Side-chain edits to an antibody Fv designed against the probable cyclase otaY

The target is the probable cyclase otaY from Aspergillus carbonarius. Its site combines a helical face bearing hydrophobic and acidic side chains with nearby loops and a few strand residues.

Target sequence, possibly one domain of the protein: MTTPTPTTLKHHATTILTTLVNDRQTAAIEHLLHPTITLKHNDLPAMSKSELIAFWPEVLAQSPHFRVQIRDVIAEGNKVWVYSRVEGRLGEGVMDDFHMMVFDEEGLVVRSTGVQRVVEGEM

Starting Fv: VH: QVQLVQSGAEVKKPGASVKVSCKASGYTFTNYLIHWVRQAPGQGLEWMGYIYPRDGSAKYNEKFRGKATMTSDTSASTAYMELSSLRSDDTAVYYCARDRDIYFYFAYWGQGTTVTVSS VL: DIVMTQSPSTLSASVGDRVTITCKASQDIPRFLAWYQQKPGKAPKLLISDASTLQSGVPSRFSGSGSGTEFTLTISSLQPDDFATYFCQQFLKFPLTFGQGTKLEIK

Predicted starting complex, target first:
């Protein structure tokens, strides 16, 4: 098995985000998530894969207008940094969203760290 | 420091309405949901719903749909809950509470507002 | 709706005792559970989030454990300040639901 290229890892990272948010699905990207993945959001305790799968349908149910727009993506080694603009999370306004994803040698996400902030005055 | 201060106790007759206020301070009011939780005398806690101050949208526990109306005034950093067509079993303490980011548990509570409905 | 069932409903104990309160969920809620303490005439106070994460300012004699459908709150050595009513709450799914409460009384 060959190590995934930076271009492949960028594609995996952005596909995970757009599939979860814009396509409103979990199943199509579960195969991109390592079984031991940890998902960190701001200062909250890390979430496991099974917790994400249980939680995400409730996010979608509460956020009918939830959308993400990928703004920029940078890869270095096995890490990908995604800057995106987010709207409609639980009726929220526009947010800046930054995710750093760490991949294993098979191209699965083993760690994701996300930071979000509300964009004040741009509503 | 985050603070939620509620309006004072109310005594009402059946059929009346009441509007409880929850004034927030110490944080950006439009960034968080304000939830309402009721506690009848000697009973447990019941989640009633929330108001999102940023866009005025509300979500209700179906048990309270039509009974409660949740609103907010962003210029006053104040959330409101109005109870209509009051009955004796609406007698309770009503709390406002703020959630935590994307998780719906409550580190910050108002002091509670006692609403008494008696004939 | 996810039903949260606490046991026992009332617990009598003495200062210094170890106390355990159980909360059961009607369906799997991974670690999406919080514990609150409530004293008469006061609002609930958050003790534990995410089943086991102790909140800032909460004494270390409090601890939470469990995942899935069964959770426990433990007080390792009761103090006079701990006599109160305790509630669990699930935060996986709306409507948010609380356990019926456990009143901890002095023996």

Binder residues are marked HC (heavy chain) or LC (light chain), and unmarked residues belong to the target. Numbering is sequential along each chain and follows no antibody scheme. All structures and outcomes here are predictions, and none has been measured.

Initially, CDR-H3 lies against H41, L44, M47, F55, R89 and L90. The light chain covers P45, A46 and the helical stretch from E51 to Q62, while CDR-H2 meets G91. Each mutant is made from, and compared with, the incumbent, the best design so far.

(1) The mutant with HC Y50S, HC K59L, HC I102W and LC F32L ranks far lower than the starting design. Beforehand, HC I102 rests against H41, L44 and R89, LC F32 against E51 and F55, and HC K59 against Q62, which HC Y50 grazes. The mutant cannot be placed reliably, so the loss cannot be traced to any one contact.

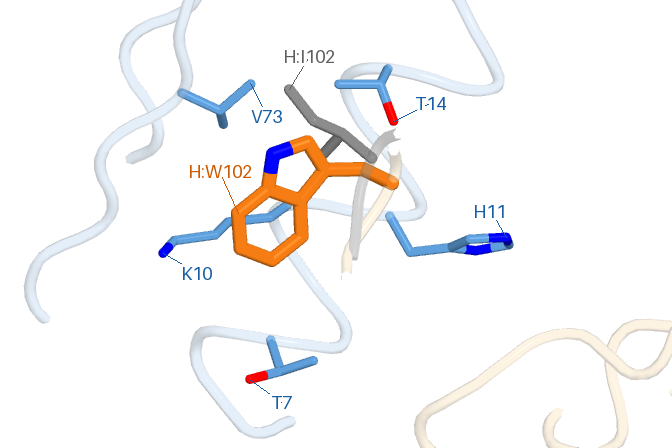
HC I102W is shown near target T7, K10, H11 and T14, with the old binder laid onto the new pose, the old side chain gray, the new one orange and target residues blue. These views use one predicted model apiece and draw its polar contacts as dashes; the text counts only contacts that most of the models share.

(2) LC P30K with LC K93F scores level with the starting design, which remains the incumbent. The lysine in CDR-L1 keeps the proline's contact with A54 and adds E51, while the phenylalanine in CDR-L3 nearly loses E58. Gaining a lysine beside one glutamate may offset removing one beside another.

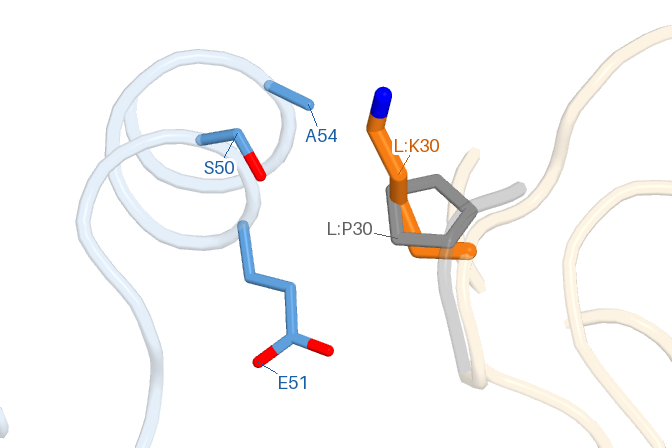
LC P30K is shown with target S50, E51 and A54.

(3) Combining HC T28H, HC K59W, HC D101I and LC F32Y gives a large predicted loss. Isoleucine cannot reproduce a side-chain hydrogen bond from HC D101 to N42. The other edits add bulk where HC K59 meets Q62, LC F32 meets E51 and F55, and HC T28 brushes E120. Lost bonding or crowding could be responsible, but there is no dependable pose to distinguish them.

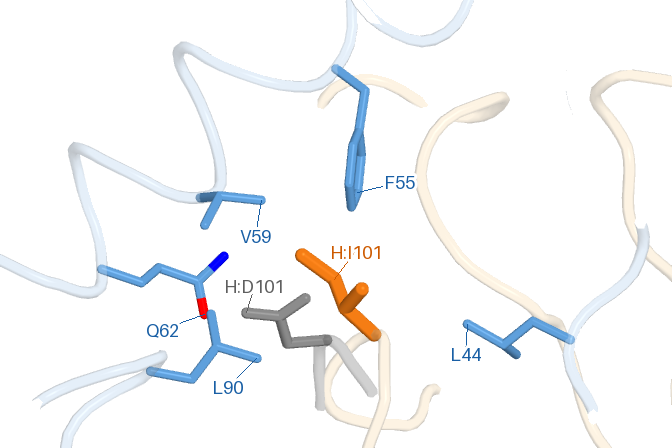
HC D101I appears with target L44, F55, V59, Q62 and L90, the old binder laid onto the new pose.

(4) HC D101S alone is expected to reduce affinity. This CDR-H3 position exchanges its hydrogen bond to N42 for one to E92, on a different loop. Nearby, HC I102 loses H41 and L44, and HC Y103 loses M47, although HC L33 and HC Y50 gain contact with L90. The aspartate may therefore help hold its neighbors against the hydrophobic patch.

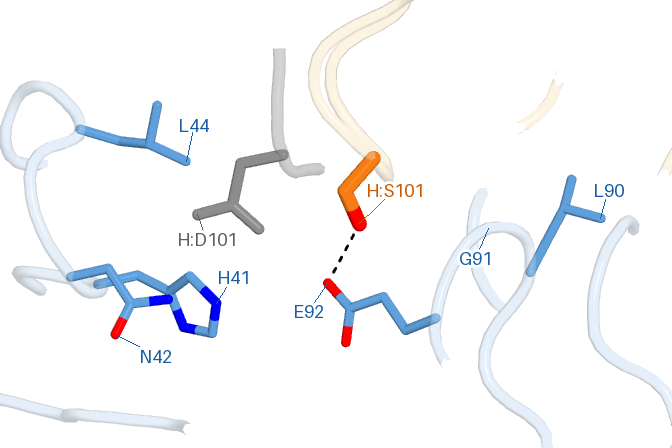
HC D101S is drawn among target H41, N42, L44, L90 and E92.

(5) With HC R100F and LC P30I, the design ranks far higher and becomes the incumbent. HC F100 stays against L44 but gives up the arginine's salt bridge to D43, and LC I30 contacts E51 where the proline met A54. The pose shifts, bringing HC F104 onto F55 and Q62 and letting HC N31 hydrogen-bond to the G93 backbone. Better overall seating plausibly outweighs the lost salt bridge, though neither edit can be credited separately.

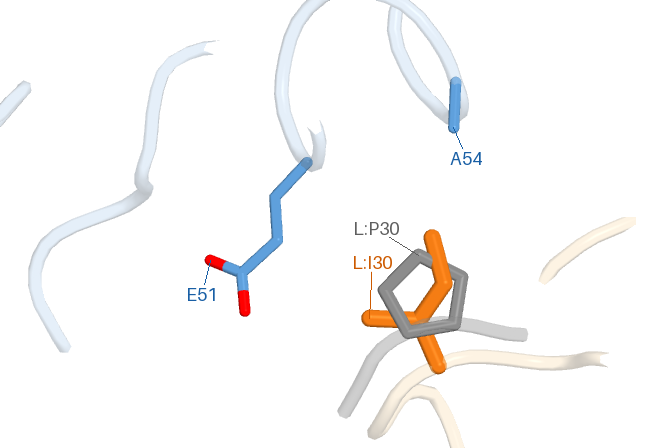
LC P30I is shown beside target E51 and A54.

(6) HC L33V plus HC Y103L scores far below the new incumbent, and its position on the target is uncertain. In the incumbent, HC L33 in CDR-H1 touches L90, and the ring of HC Y103 spans L44, M47 and F55. Both replacements are hydrophobic but smaller, suggesting that reach or shape matters at one or both positions.

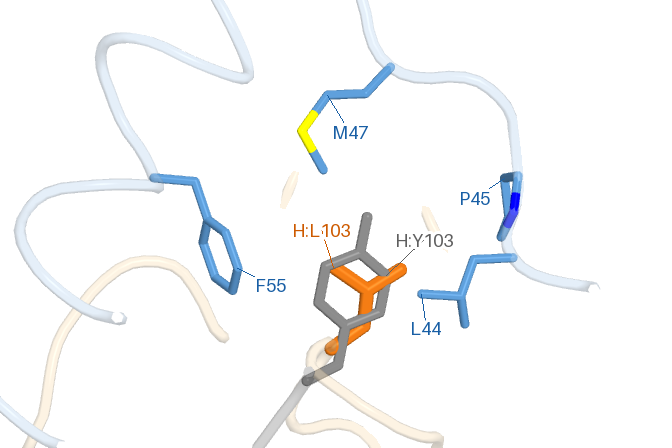
HC Y103L is shown with target L44, P45, M47 and F55.

(7) HC L33V, HC I102F, HC Y103P and LC I30E together bring a large predicted loss, with no trustworthy pose. The original heavy-chain residues cover H41, L44, M47, F55, R89 and L90. Proline removes an aromatic ring and constrains the CDR-H3 backbone, while glutamate puts a negative charge where LC I30 meets acidic E51. Both are plausible liabilities, but neither is tested alone.

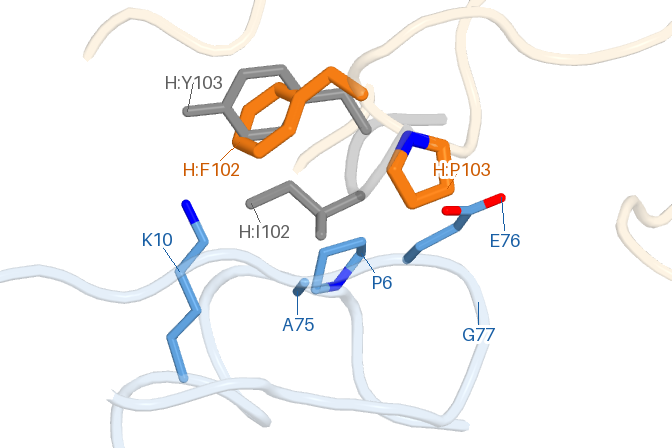
HC I102F and HC Y103P appear with target P6, K10, A75 and E76, the old binder laid onto the new pose.

(8) The pair HC R54L and LC K93S ranks lower than the incumbent. The leucine in CDR-H2 settles against G91, where the arginine only skims the loop, and LC position 93 stays marginally in touch with E58. Elsewhere, hydrogen bonds from HC N31 to G93 and from HC K59 to Q62 disappear, which may cost more than the added packing returns.

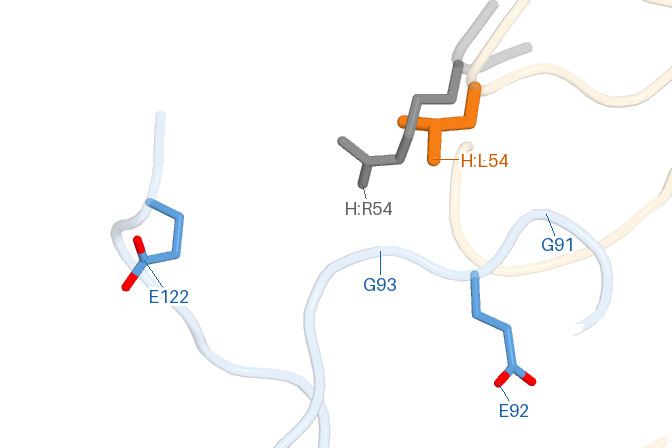
HC R54L is drawn with target G91, E92, G93 and E122.

(9) A mutant carrying HC Y52T, HC D101W, HC Y103M and LC R31A is expected to reduce affinity greatly. In the incumbent, HC D101 hydrogen-bonds to H41 and N42 and pairs with R89, while LC R31 bonds to the A46 backbone and pairs with E51. Neither replacement can form these salt bridges. The tyrosine rings on G91 and on the L44, M47 and F55 patch also go. The new contacts cannot be modelled with confidence.

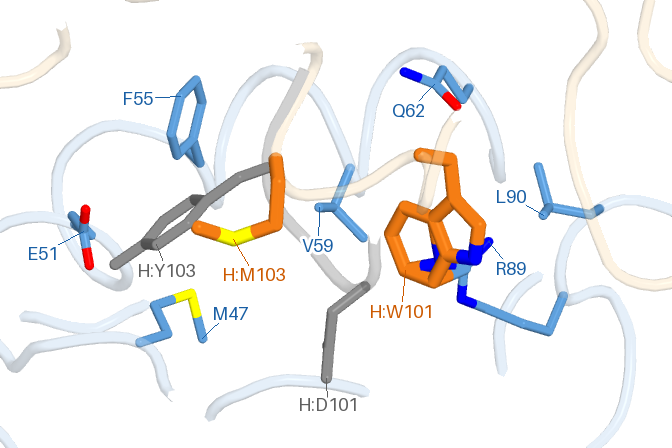
HC D101W and HC Y103M appear with target M47, F55, R89 and L90, the old binder laid onto the new pose.

(10) HC I102F with HC Y103L ranks far lower and yields no reliable placement. The original pair shares L44 and F55, with HC I102 also reaching H41 and R89, and HC Y103 reaching M47. Every mutant so far that replaces HC Y103 fares very poorly, which implicates the tyrosine, although other edits always accompany its removal.

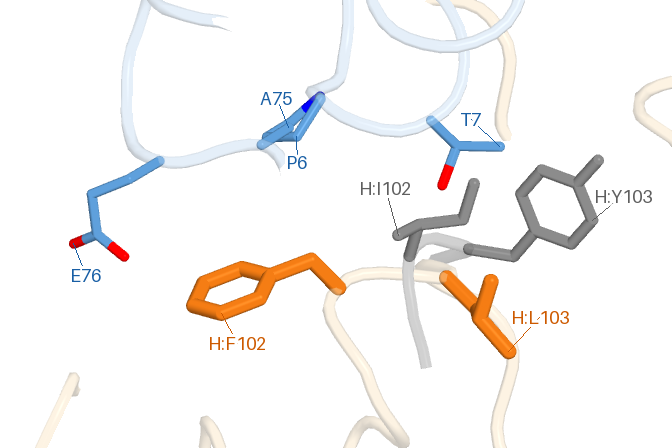
HC I102F and HC Y103L appear with target P6, T7, A75 and E76, the old binder laid onto the new pose.

(11) The single edit HC F104Y produces a large predicted loss. The phenylalanine sits among F55, Q62 and L90, and tyrosine adds only a hydroxyl. The mutant's pose is uncertain, but a reasonable inference is that this spot lacks either room or a hydrogen-bond partner for that group.

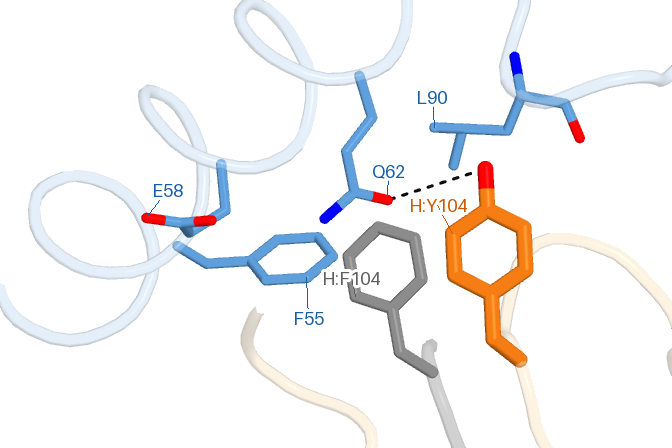
HC F104Y is shown with target F55, E58, Q62 and L90.

(12) LC I30F scores slightly above the incumbent and is carried forward. Where isoleucine touches only E51, the ring lies across S50, E51 and A54, and LC L92 also gains A54. Broader coverage of the helix probably explains the small gain. Elsewhere, a new hydrogen bond from HC R54 to the G91 backbone accompanies the loss of one from HC K59 to Q62.

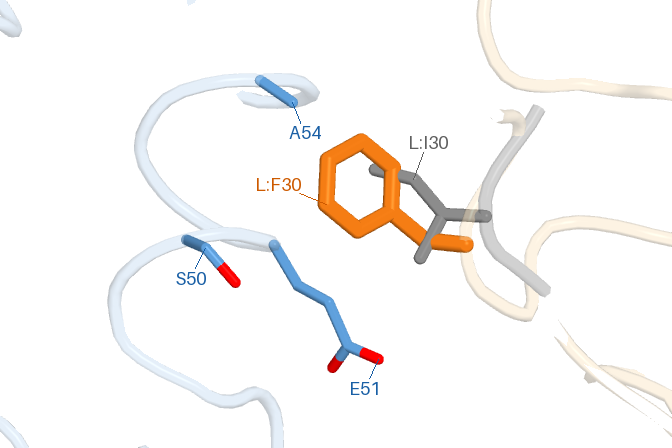
LC I30F is drawn beside target S50, E51 and A54.

(13) HC L33D, HC S57T, HC D99L and HC I102Y are together expected to enhance affinity slightly, and all four are kept. HC Y102 retains the isoleucine's contacts with H41, L44, F55 and R89, but not L90. HC D33 loosens the leucine's contact with L90, HC T57 just reaches H65, and HC position 99 has no persistent target contact before or after. HC N31 now bonds to G93 backbone to backbone, and HC Y50 bonds to the Q62 backbone, while HC R54 loses its bond to G91. These mixed changes do not clearly explain the gain.

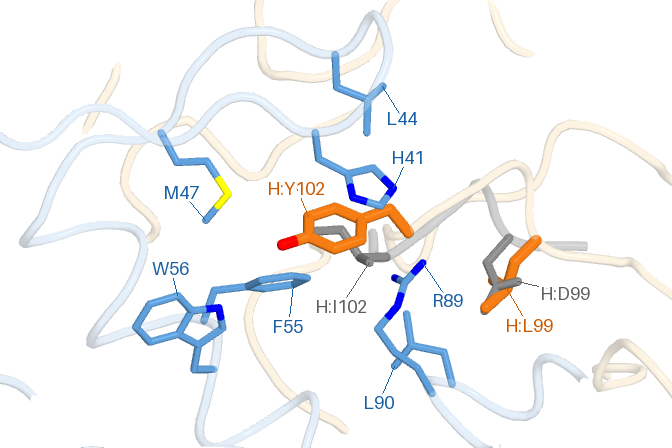
HC I102Y and HC D99L are shown with target H41, L44, F55, R89 and L90.

(14) HC Y52N with LC L92R scores below the incumbent and is dropped. HC Y52 lies on G91 and hydrogen-bonds to its backbone, whereas asparagine hardly reaches the loop. LC R92 keeps the leucine's contact with A54 and adds a bond to its backbone, but HC Y102 loses L44. Glycine leaves a flat backbone surface suited to an aromatic ring, so removing the tyrosine is a plausible cause.

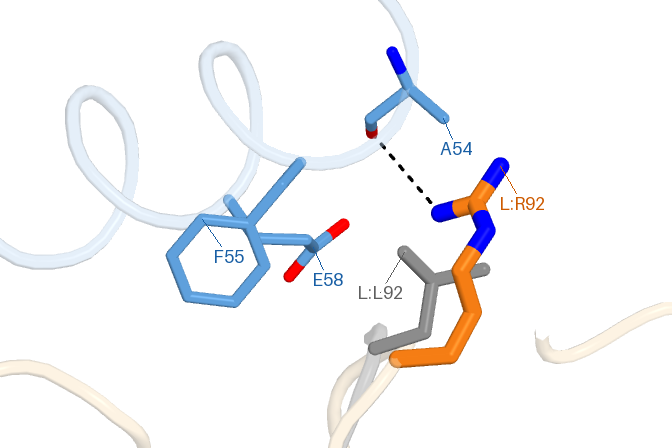
LC L92R is shown with target A54, F55 and E58.

The best design is mutant 13, which ranks far higher than the start and has a confidently predicted interface. It carries HC L33D, HC S57T, HC D99L, HC R100F, HC I102Y and LC P30F.

Final Fv: VH: QVQLVQSGAEVKKPGASVKVSCKASGYTFTNYDIHWVRQAPGQGLEWMGYIYPRDGTAKYNEKFRGKATMTSDTSASTAYMELSSLRSDDTAVYYCARLFDYYFYFAYWGQGTTVTVSS VL: DIVMTQSPSTLSASVGDRVTITCKASQDIFRFLAWYQQKPGKAPKLLISDASTLQSGVPSRFSGSGSGTEFTLTISSLQPDDFATYFCQQFLKFPLTFGQGTKLEIK

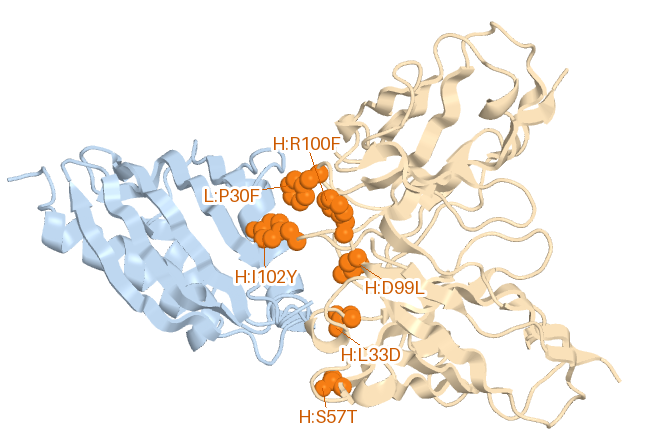
The whole final complex shows the target in pale blue, the binder in pale orange and side chains that differ from the start as orange spheres.

The predictions favor an aromatic CDR-H3 over L44, M47, F55 and L90. The clearest preference is phenylalanine over tyrosine at HC 104, and combined edits support keeping tyrosine at HC 103. HC 102 accommodates isoleucine or tyrosine; phenylalanine and tryptophan appear there only in poorly ranked combinations. At HC 101, aspartate is preferred to serine, although in the final model it sits near like-charged E92 without its earlier bonds. The largest gain comes with hydrophobic residues introduced jointly at HC 100 and LC 30.

Around this core, the predictions favor phenylalanine at LC 30 against the helix. Less directly, they support retaining LC R31 at E51, LC F32 on F55 and HC Y52 on G91, along with hydrogen bonds to the target backbone. They disfavor adding a hydroxyl at HC 104, and they rank low the combinations that shrink interface rings or remove the charged side chains at HC 101 and LC 31.